The surface this binder covers, on a DUF1934 domain-containing protein from Paenibacillus, is made mostly of beta strands and the loops between them. It mixes aromatic and aliphatic side chains with polar and charged ones. The starting design, an 85-residue minibinder, meets it mainly with its first and third helices and a C-terminal tail.

Target sequence: MSNDHTGAERVRIAIESRQDGEVTVLYADGELYRKGSSFYLLYKESASDTERPVGPGAAGVAGEDPLETSVTFKAGEHGGKLMRRGSVNSELSFVKDGRGGGYYQVSGMRFSVVTETSDWKPPVYEQDEAGRLRAWTASWSYTLYMEEERAGYFQLQIRAEAR

Starting binder: SASEEVEEAKILTDFLVTFLSYRKDNRPEPGELYEQSKALNAKVKKAIAEDASDEEKRELYKQAKELLTKLFILLLFGRLLPNNQ

Backbone model:
Amino acid sequence: MSNDHTGAERVRIAIESRQDGEVTVLYADGELYRKGSSFYLLYKESASDTERPVGPGAAGVAGEDPLETSVTFKAGEHGGKLMRRGSVNSELSFVKDGRGGGYYQVSGMRFSVVTETSDWKPPVYEQDEAGRLRAWTASWSYTLYMEEERAGYFQLQIRAEAR
Amino acid sequence: SASEEVEEAKILTDFLVTFLSYRKDNRPEPGELYEQSKALNAKVKKAIAEDASDEEKRELYKQAKELLTKLFILLLFGRLLPNNQ
Repeated sequence: MSNDHTGAERVRIAIESRQDGEVTVLYADGELYRKGSSFYLLYKESASDTERPVGPGAAGVAGEDPLETSVTFKAGEHGGKLMRRGSVNSELSFVKDGRGGGYYQVSGMRFSVVTETSDWKPPVYEQDEAGRLRAWTASWSYTLYMEEERAGYFQLQIRAEAR
Repeated sequence: SASEEVEEAKILTDFLVTFLSYRKDNRPEPGELYEQSKALNAKVKKAIAEDASDEEKRELYKQAKELLTKLFILLLFGRLLPNNQ
């Protein structure tokens, strides 16, 4: 039973990324919601998995949390966008079988990026017998260019499970 | 200009040192990048103080951007975060 609710669902997220045979997995708790034809996955990245004190002499960041970044991943049938806010601001667009634009911004300086995306699979929303979210998955591959230089080729898989 | 580039290199390497100081013990890769960033930051500050050649100033800016690229790659894949098992 499909449902177009705009409410957020609490999820446990696993993001697997592969570069040059090396695999890294990020785990986070977050939220997933559907709006129209797109899904939005929201989570936070902390510099530490514990709240470590920042020493009094460490850089004070007025109005910015140097330890936390907010991440939004928008995904749909024809691509997605990964957005970060924090000490590093960024947007990376992934266009199915095509080029996406974006940027990274630090200290008021903006650096252009380009993605070339392959193997974009539209997100899959799986429900249990009661019609509630069981799992949500997305996967794609891309080549990243930073200021016109090839930075690497990456393979991504995201799985979000109800929690 | 070379002088503008070396000043931008200082801004970028100051940022890298500060940002990575909170993350250097999470995984080996941010730790190594932190040490590389400190070393480059020191070279940049010395080049400014000694008014190094335009060629060296441009090279330092190139190196700062290369370290920043490494940071952005690590940021995308969670390699800056503690290893959760």

Nothing here is measured in a lab: structures and binding effects alike are computational predictions. Each variant makes several swaps in the binder and is compared with the working design, the best one up to that point.

## Variant 1: Helix 3 meets the tail

Phe77Tyr/Arg79Lys in the binder strengthens predicted binding. At the end of helix 3, Phe77 rests on target Leu156. Tyrosine instead lies along target Ser17, Arg18, Gln19 and Phe154, hydrogen bonding to Gln19, and its hydroxyl plausibly suits this more polar spot. In the tail, Lys79 trades arginine's hydrogen bond to target Thr24 for a salt bridge with Glu22. Either swap could be responsible, and both carry forward.

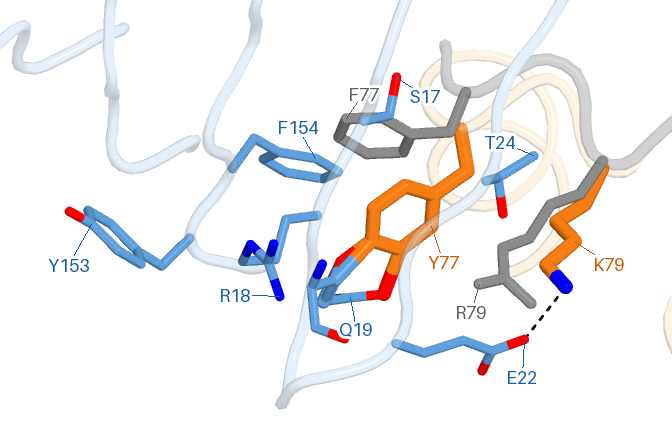
Phe77Tyr/Arg79Lys, with old side chains in gray, new ones in orange and target residues, including Gln19, Glu22 and Phe154, in blue. Each close-up shows one of several predicted models, with close polar atoms joined by dashes; the discussion ignores those that don't recur across predictions.

## Variant 2: Two aromatics and a charge reversal

The model estimates that Phe72Tyr/Tyr77Gln/Lys79Glu/Asn84Ala greatly diminishes binding. Glu79 hydrogen bonds to target Thr24 but loses the salt bridge to Glu22, which may now repel it. In helix 3, Tyr72 lets go of target Leu92 and Leu144, and Gln77 of Ser17 and Arg18. Binder position 84 only grazes the target either way.

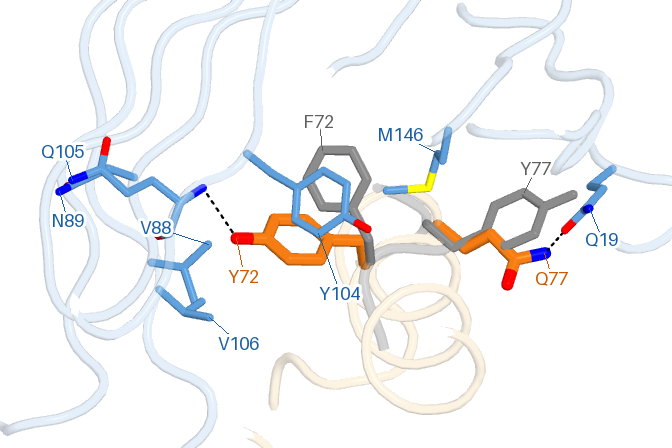
Phe72Tyr/Tyr77Gln near target Gln19, Tyr104 and Met146.

## Variant 3: Along helix 1

After Glu8Asp/Ile11Leu/Phe15Glu/Arg27Met, the binder is predicted to hold on far more loosely than the working design. Phe15 covers target Ser87, Val88 and Val106, whereas glutamate leaves them and hydrogen bonds to Ser107. Uncovering those greasy valines is a likely cost. Leu11 still reaches target Met109, but the shorter Asp8 hardly does.

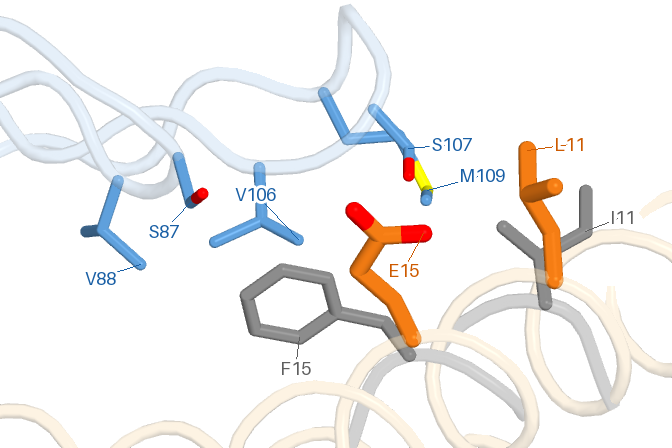
Phe15Glu/Ile11Leu beside target Val88, Val106, Ser107 and Met109.

## Variant 4: Two aliphatic positions

With Ile11Val/Leu81Arg, the computed hold on the target is essentially unchanged. Valine sits against target Met109 as isoleucine does. In the tail, Arg81 keeps leucine's contact with target Leu26 and exchanges packing against Glu45 for a salt bridge with Asp49. Pairing charges costs them some hydration, so a new salt bridge need not bring a gain. Neither swap is kept.

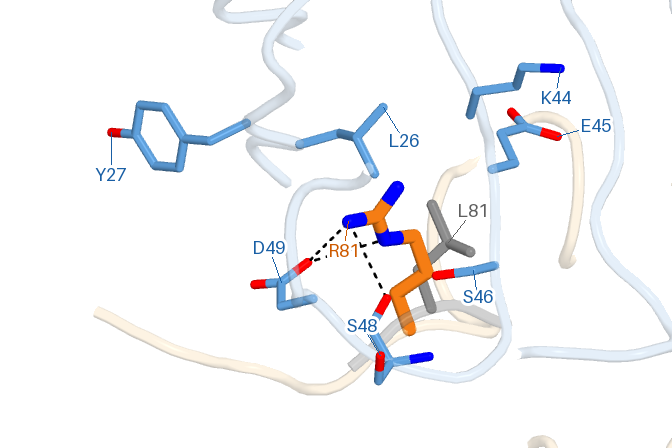
Leu81Arg with target Leu26, Glu45 and Asp49.

## Variant 5: A pair of tyrosines

Tyr22Met/Tyr77Trp is expected to leave complex formation about as favorable as before. Met22 takes over tyrosine's contacts with target Pro66 and Leu67. Trp77 gives up the hydrogen bond to target Gln19, reaches the more hydrophobic Ile15, Leu82, Trp140 and Leu156, and hydrogen bonds to Tyr142. Losses elsewhere, such as binder Phe19 leaving target Val88, may offset this. The working design stays.

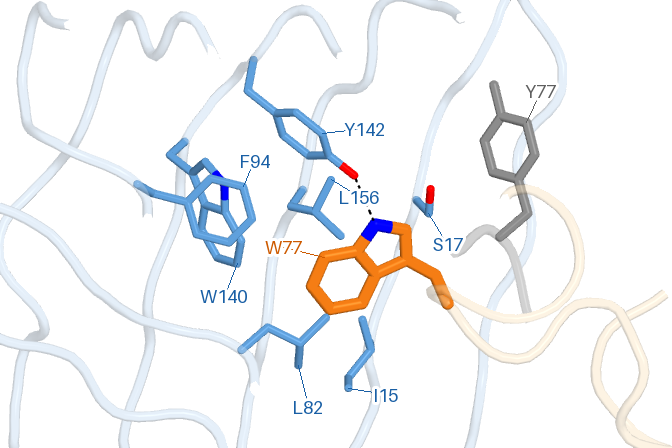
Tyr77Trp among target Ile15, Trp140, Tyr142 and Leu156.

## Variant 6: Glycine in, glycine out

As for Phe15Gly/Tyr77His/Gly78Leu/Pro82Leu, the binder ends up binding far worse in the model, and it shifts on the target. Glycine has no side chain to cover target Val88 and Val106, and it tends to destabilize helices. His77 leaves tyrosine's site for target Glu22. In the tail, Leu78 finds no lasting partner, while Leu82 keeps proline's contact with target Ser48 but loses Ala47 and Asp49.

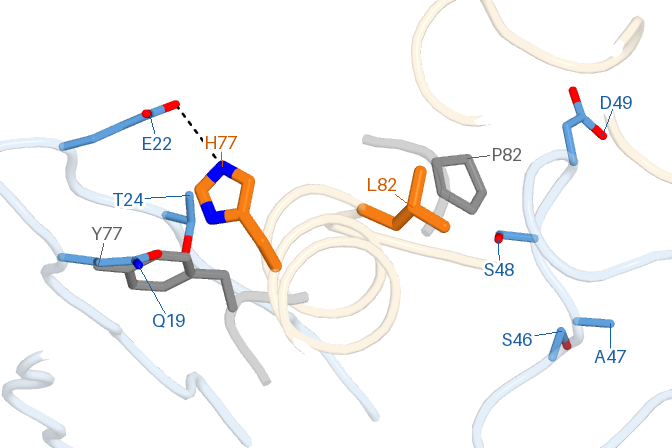
Tyr77His/Pro82Leu near target Gln19, Glu22 and Ser48.

## Variant 7: Two tryptophans and an asparagine

Phe15Trp/Lys65Trp/Tyr77Asn weakens predicted binding. Trp15 stays on target Val88 and Val106 but loses Ser87. Asn77 preserves the hydrogen bond to target Gln19 without reaching Ser17 or Arg18. Trp65 gains packing against target Phe111 and Glu147, yet binder Leu68 and Phe72 both shed contacts, so the added bulk may disturb how helix 3 sits.

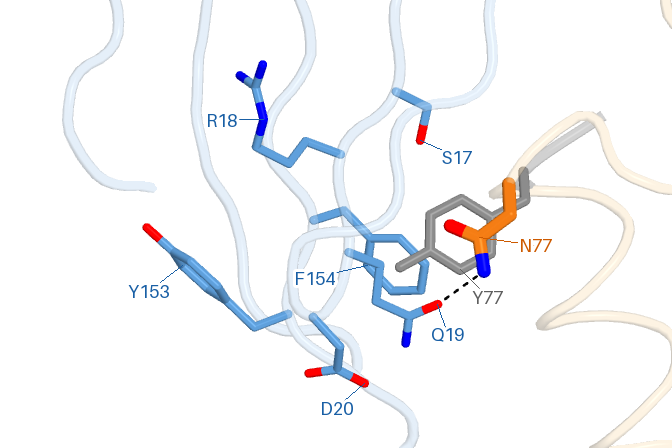
Tyr77Asn beside target Ser17, Arg18, Gln19 and Phe154.

## Variant 8: A pair of leucines

By the model's estimate, Leu76Phe/Leu81Asn sharply diminishes binding. Leu76 in helix 3 fits against target Leu92 and Phe154. Phenylalanine keeps only Leu92, and nearby binder Phe72 moves off target Ser90, Leu92 and Leu144, which suggests crowding. Asn81 retains target Leu26 but loses Glu45.

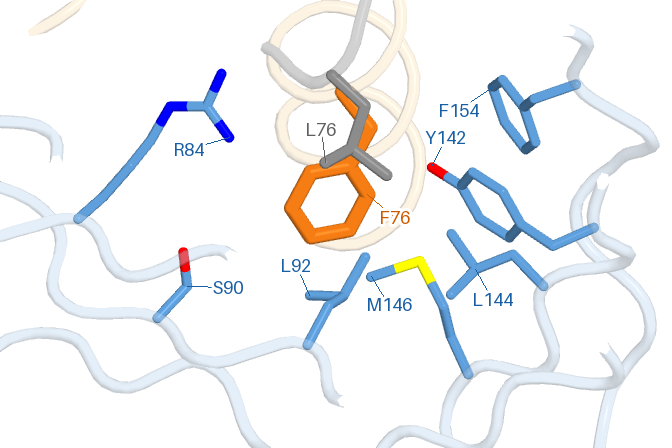
Leu76Phe among target Leu92, Leu144 and Phe154.

## Variant 9: Prolines and a glycine

After Leu12Pro/Arg27Pro/Asn84Gly, the predicted grip is far looser, and the binder cannot be placed reliably on the target. Leu12 ordinarily lies against target Met109 and Phe111, while the other swapped positions scarcely make contact. Proline lacks the backbone hydrogen bond donor a helix needs, so damage to helix 1 is a reasonable guess.

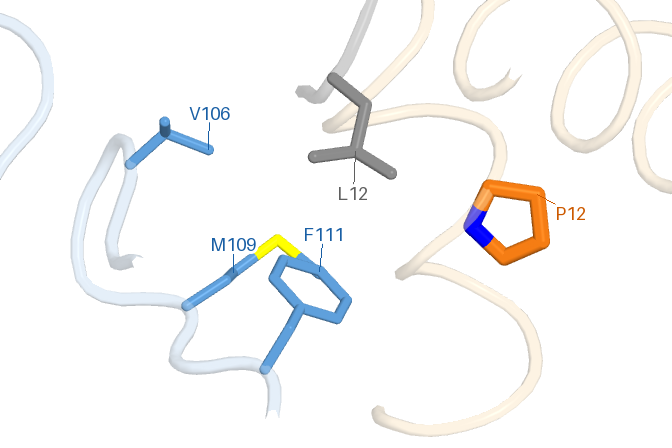
Leu12Pro, laid onto the earlier design's pose, near target Val106, Met109 and Phe111.

## Variant 10: Late helix 1 and the tail

With Tyr22Phe/Arg23Tyr/Pro82Val/Asn83Tyr, the modelled hold loosens. Phe22 no longer touches target Pro66, and Tyr23 lacks arginine's hydrogen bond to that residue's backbone. Val82 merely brushes target Ala47, where proline spans Ala47 to Asp49, and Tyr83 adds no stable contact. The binder seems less well anchored to these target loops.

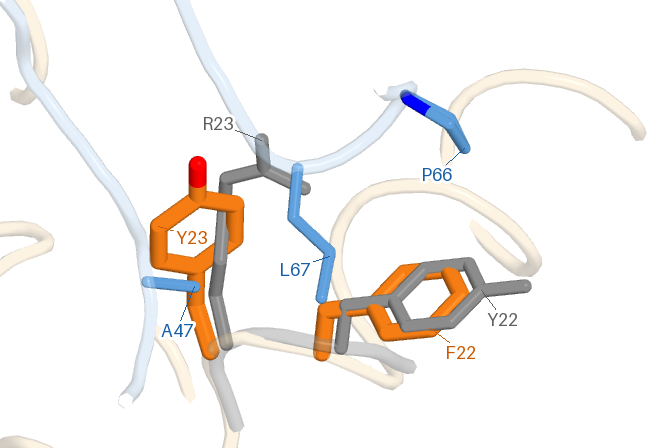
Tyr22Phe/Arg23Tyr with target Ala47, Pro66 and Leu67.

## Variant 11: Smaller side chains on helix 3

Glu8Arg/Phe72Met/Ile73Val/Tyr77Thr is predicted to favor complex formation. The contacts do not readily explain why. Met72 keeps just target Tyr104 from phenylalanine's broad footprint, Thr77 keeps just Phe154, and Arg8 and Val73 retain the old partners. Binder Leu68 gains target Met146 while losing Tyr104, and binder Thr69 gains target Ala151, so the slimmer helix may settle differently. All four swaps join the working design.

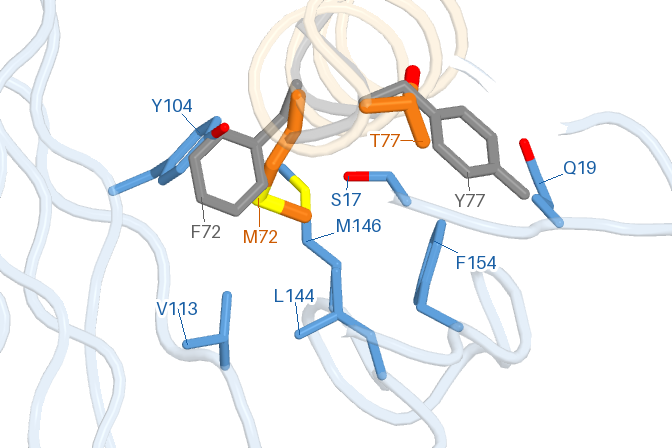
Phe72Met/Tyr77Thr near target Gln19, Tyr104, Met146 and Phe154.

## Variant 12: Rings in place of leucines

As for Arg23Thr/Leu68Phe/Leu75Tyr/Lys79Arg, computed binding ends up worse. Thr23 touches target Leu67 in place of Ala47, and Phe68 exchanges target Met146 for Tyr104. Tyr75 adds a hydrogen bond to target Thr69, while Arg79 keeps the salt bridge to target Glu22 and adds bonds to the target backbone. These gains make the result hard to explain, though binder Phe19 does lose target Val88.

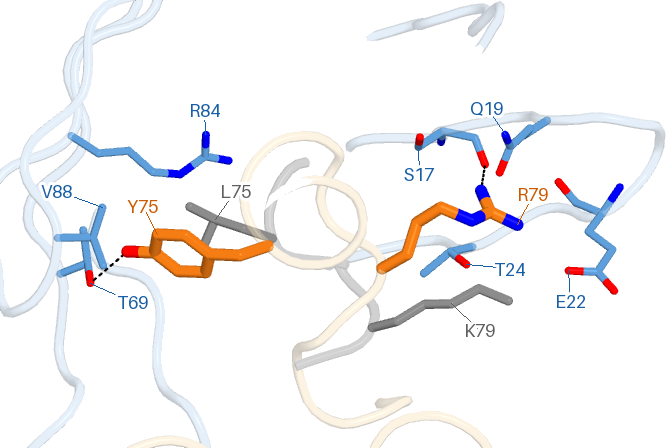
Leu75Tyr/Lys79Arg with target Ser17, Glu22, Thr69 and Arg84.

## Variant 13: Arginines in the tail

Asn26Tyr/Lys79Arg/Leu81Arg weakens modelled binding. Tyr26 preserves asparagine's hydrogen bond to the backbone of target Ala47. Arg79 replaces the salt bridge to target Glu22 with hydrogen bonds to Gln19 and Thr24, and Arg81 leaves target Glu45 for the backbone of Tyr27. Binder Pro82 comes off target Ala47 and Asp49, so a rearranged tail may be the cost.

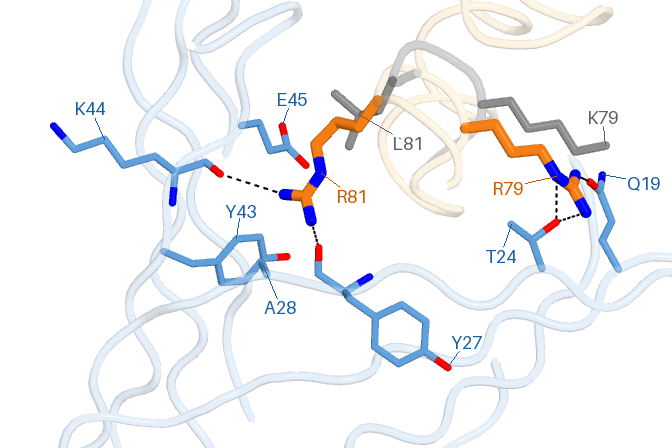
Lys79Arg/Leu81Arg near target Gln19, Thr24, Tyr27 and Glu45.

## Variant 14: Aromatics at 8 and 72

The model estimates that Arg8Phe/Met72Tyr makes little difference to binding. Phe8 leans on target Met109 just as arginine does. Tyr72 keeps target Tyr104, adds Leu144 and hydrogen bonds to Ser90, while binder Thr69 loses target Ala151. Tyrosine thus appears tolerable here, a caution against blaming it for variant 2. The swaps are not kept.

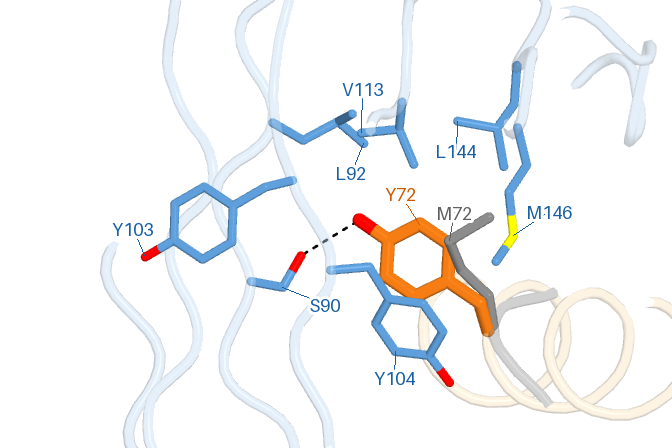
Met72Tyr among target Ser90, Tyr104 and Leu144.

## Variant 15: Positions 11, 15 and 79

After Ile11Arg/Phe15Leu/Lys79Arg, the binder is expected to hold on much more loosely, and it docks differently. Leu15 lands on target Phe111, Met146 and Glu147, away from phenylalanine's site. Neither arginine finds a consistent partner, so their predecessors' contacts with target Met109 and Glu22 disappear. The hydrophobic face of helix 1 may help set the binder's orientation.

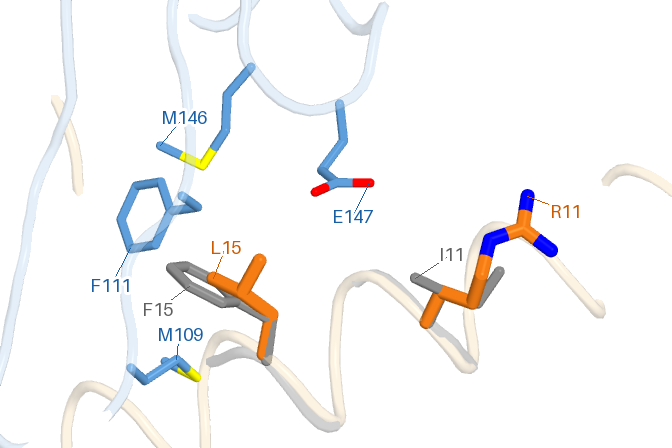
Ile11Arg/Phe15Leu, with the old binder laid onto the new pose, near target Met109, Phe111, Met146 and Glu147.

## Variant 16: Two smaller hydrophobics

With Phe15Leu/Leu76Val, the predicted hold loosens. Leu15 touches target Val106 and Ser107 but misses Ser87 and Val88, which the ring reaches. Val76 moves from target Leu92 to Phe154. Both swaps remain hydrophobic, suggesting that shape matters at one or both positions.

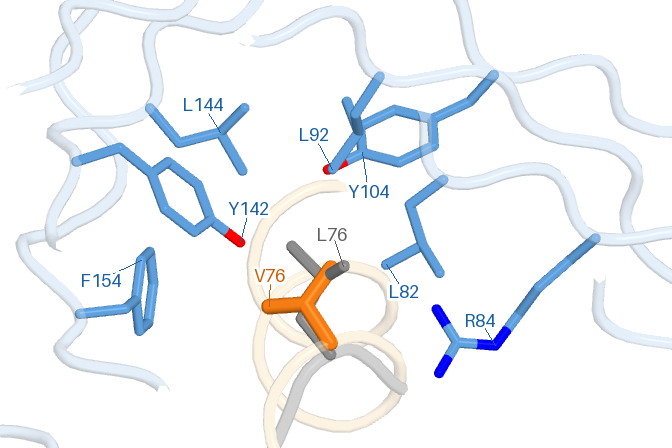
Leu76Val near target Leu92 and Phe154.

## Variant 17: Moving a lysine

Lys65Val/Val73Ile/Leu75Lys/Pro82Ser is computed to strongly disfavor complex formation. Lys75 hydrogen bonds to target Thr69 and, through its backbone, to Arg84. However, it loses leucine's packing against that arginine and brings a positive charge near it, which may be unfavorable. Val65 nearly loses target Phe111, and Ser82 leaves the target's Ala47 to Asp49 loop. Ile73 keeps valine's partners.

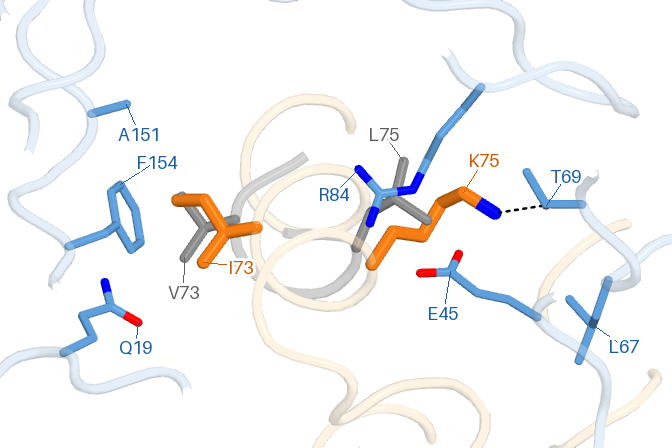
Val73Ile/Leu75Lys with target Thr69, Arg84, Ala151 and Phe154.

## Variant 18: Positions 8, 75 and 77

As for Arg8His/Leu75Gln/Thr77Met, the binder ends up with better predicted binding. Uncharged Gln75 keeps leucine's packing against target Arg84 and adds a hydrogen bond to Tyr104. The long, flexible Met77 extends beyond target Phe154 to Ser17, Arg18 and Gln19, and its backbone hydrogen bonds to Thr24. His8 stays on target Met109. The new helix 3 contacts plausibly help, although no swap is tested alone. All three are kept.

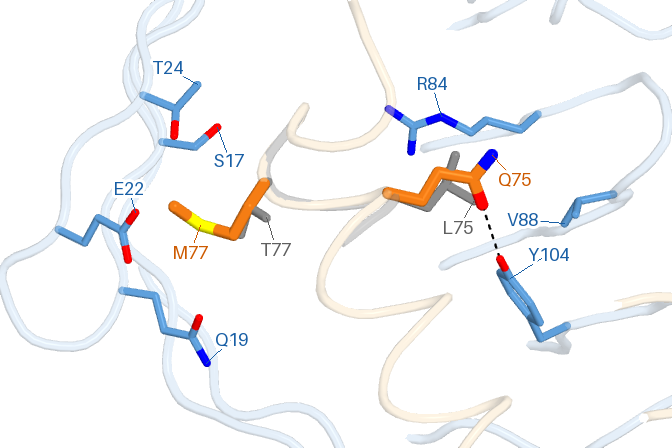
Leu75Gln/Thr77Met with target Ser17, Gln19, Thr24, Arg84 and Tyr104.

## What this target wants

Variant 18 is the best design overall, with far better predicted binding than the start. It carries Glu8His/Phe72Met/Ile73Val/Leu75Gln/Phe77Met/Arg79Lys.

Final binder: SASEEVEHAKILTDFLVTFLSYRKDNRPEPGELYEQSKALNAKVKKAIAEDASDEEKRELYKQAKELLTKLMVLQLMGKLLPNNQ

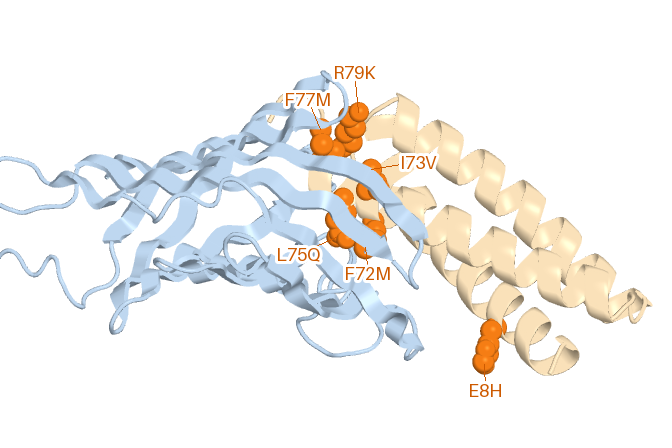
The final complex, with the target in pale blue, the binder in pale orange and side chains that differ from the start as orange spheres.

Because the swaps always come in groups, preferences at single positions are inferences. On helix 1, the predictions favor a hydrophobic face: Ile11 and Leu12 against target Met109, and Phe15 and Phe19 over target Ser87 and Val88. Every variant that replaces Phe15 fares worse, whereas binder position 8 accepts quite different side chains.

On helix 3, they favor moderately sized hydrophobics, with Leu68, Met72, Val73 and Leu76 covering the target's strands around Leu92, Tyr104, Met146 and Phe154. Neutral Gln75 suits the spot beside target Arg84. Binder position 77 is more adaptable, with methionine in the best combination. In the tail, the favored arrangement pairs Lys79 with target Glu22, Leu81 with target Leu26 and Pro82 with target Ala47.

The predictions argue against proline, glycine or charges in the hydrophobic face of helix 1, lysine or tyrosine at binder position 75, and replacing Leu76, Lys79 or Pro82. They also give little reason to chase extra contacts for their own sake, since several variants add hydrogen bonds or a salt bridge with no predicted gain.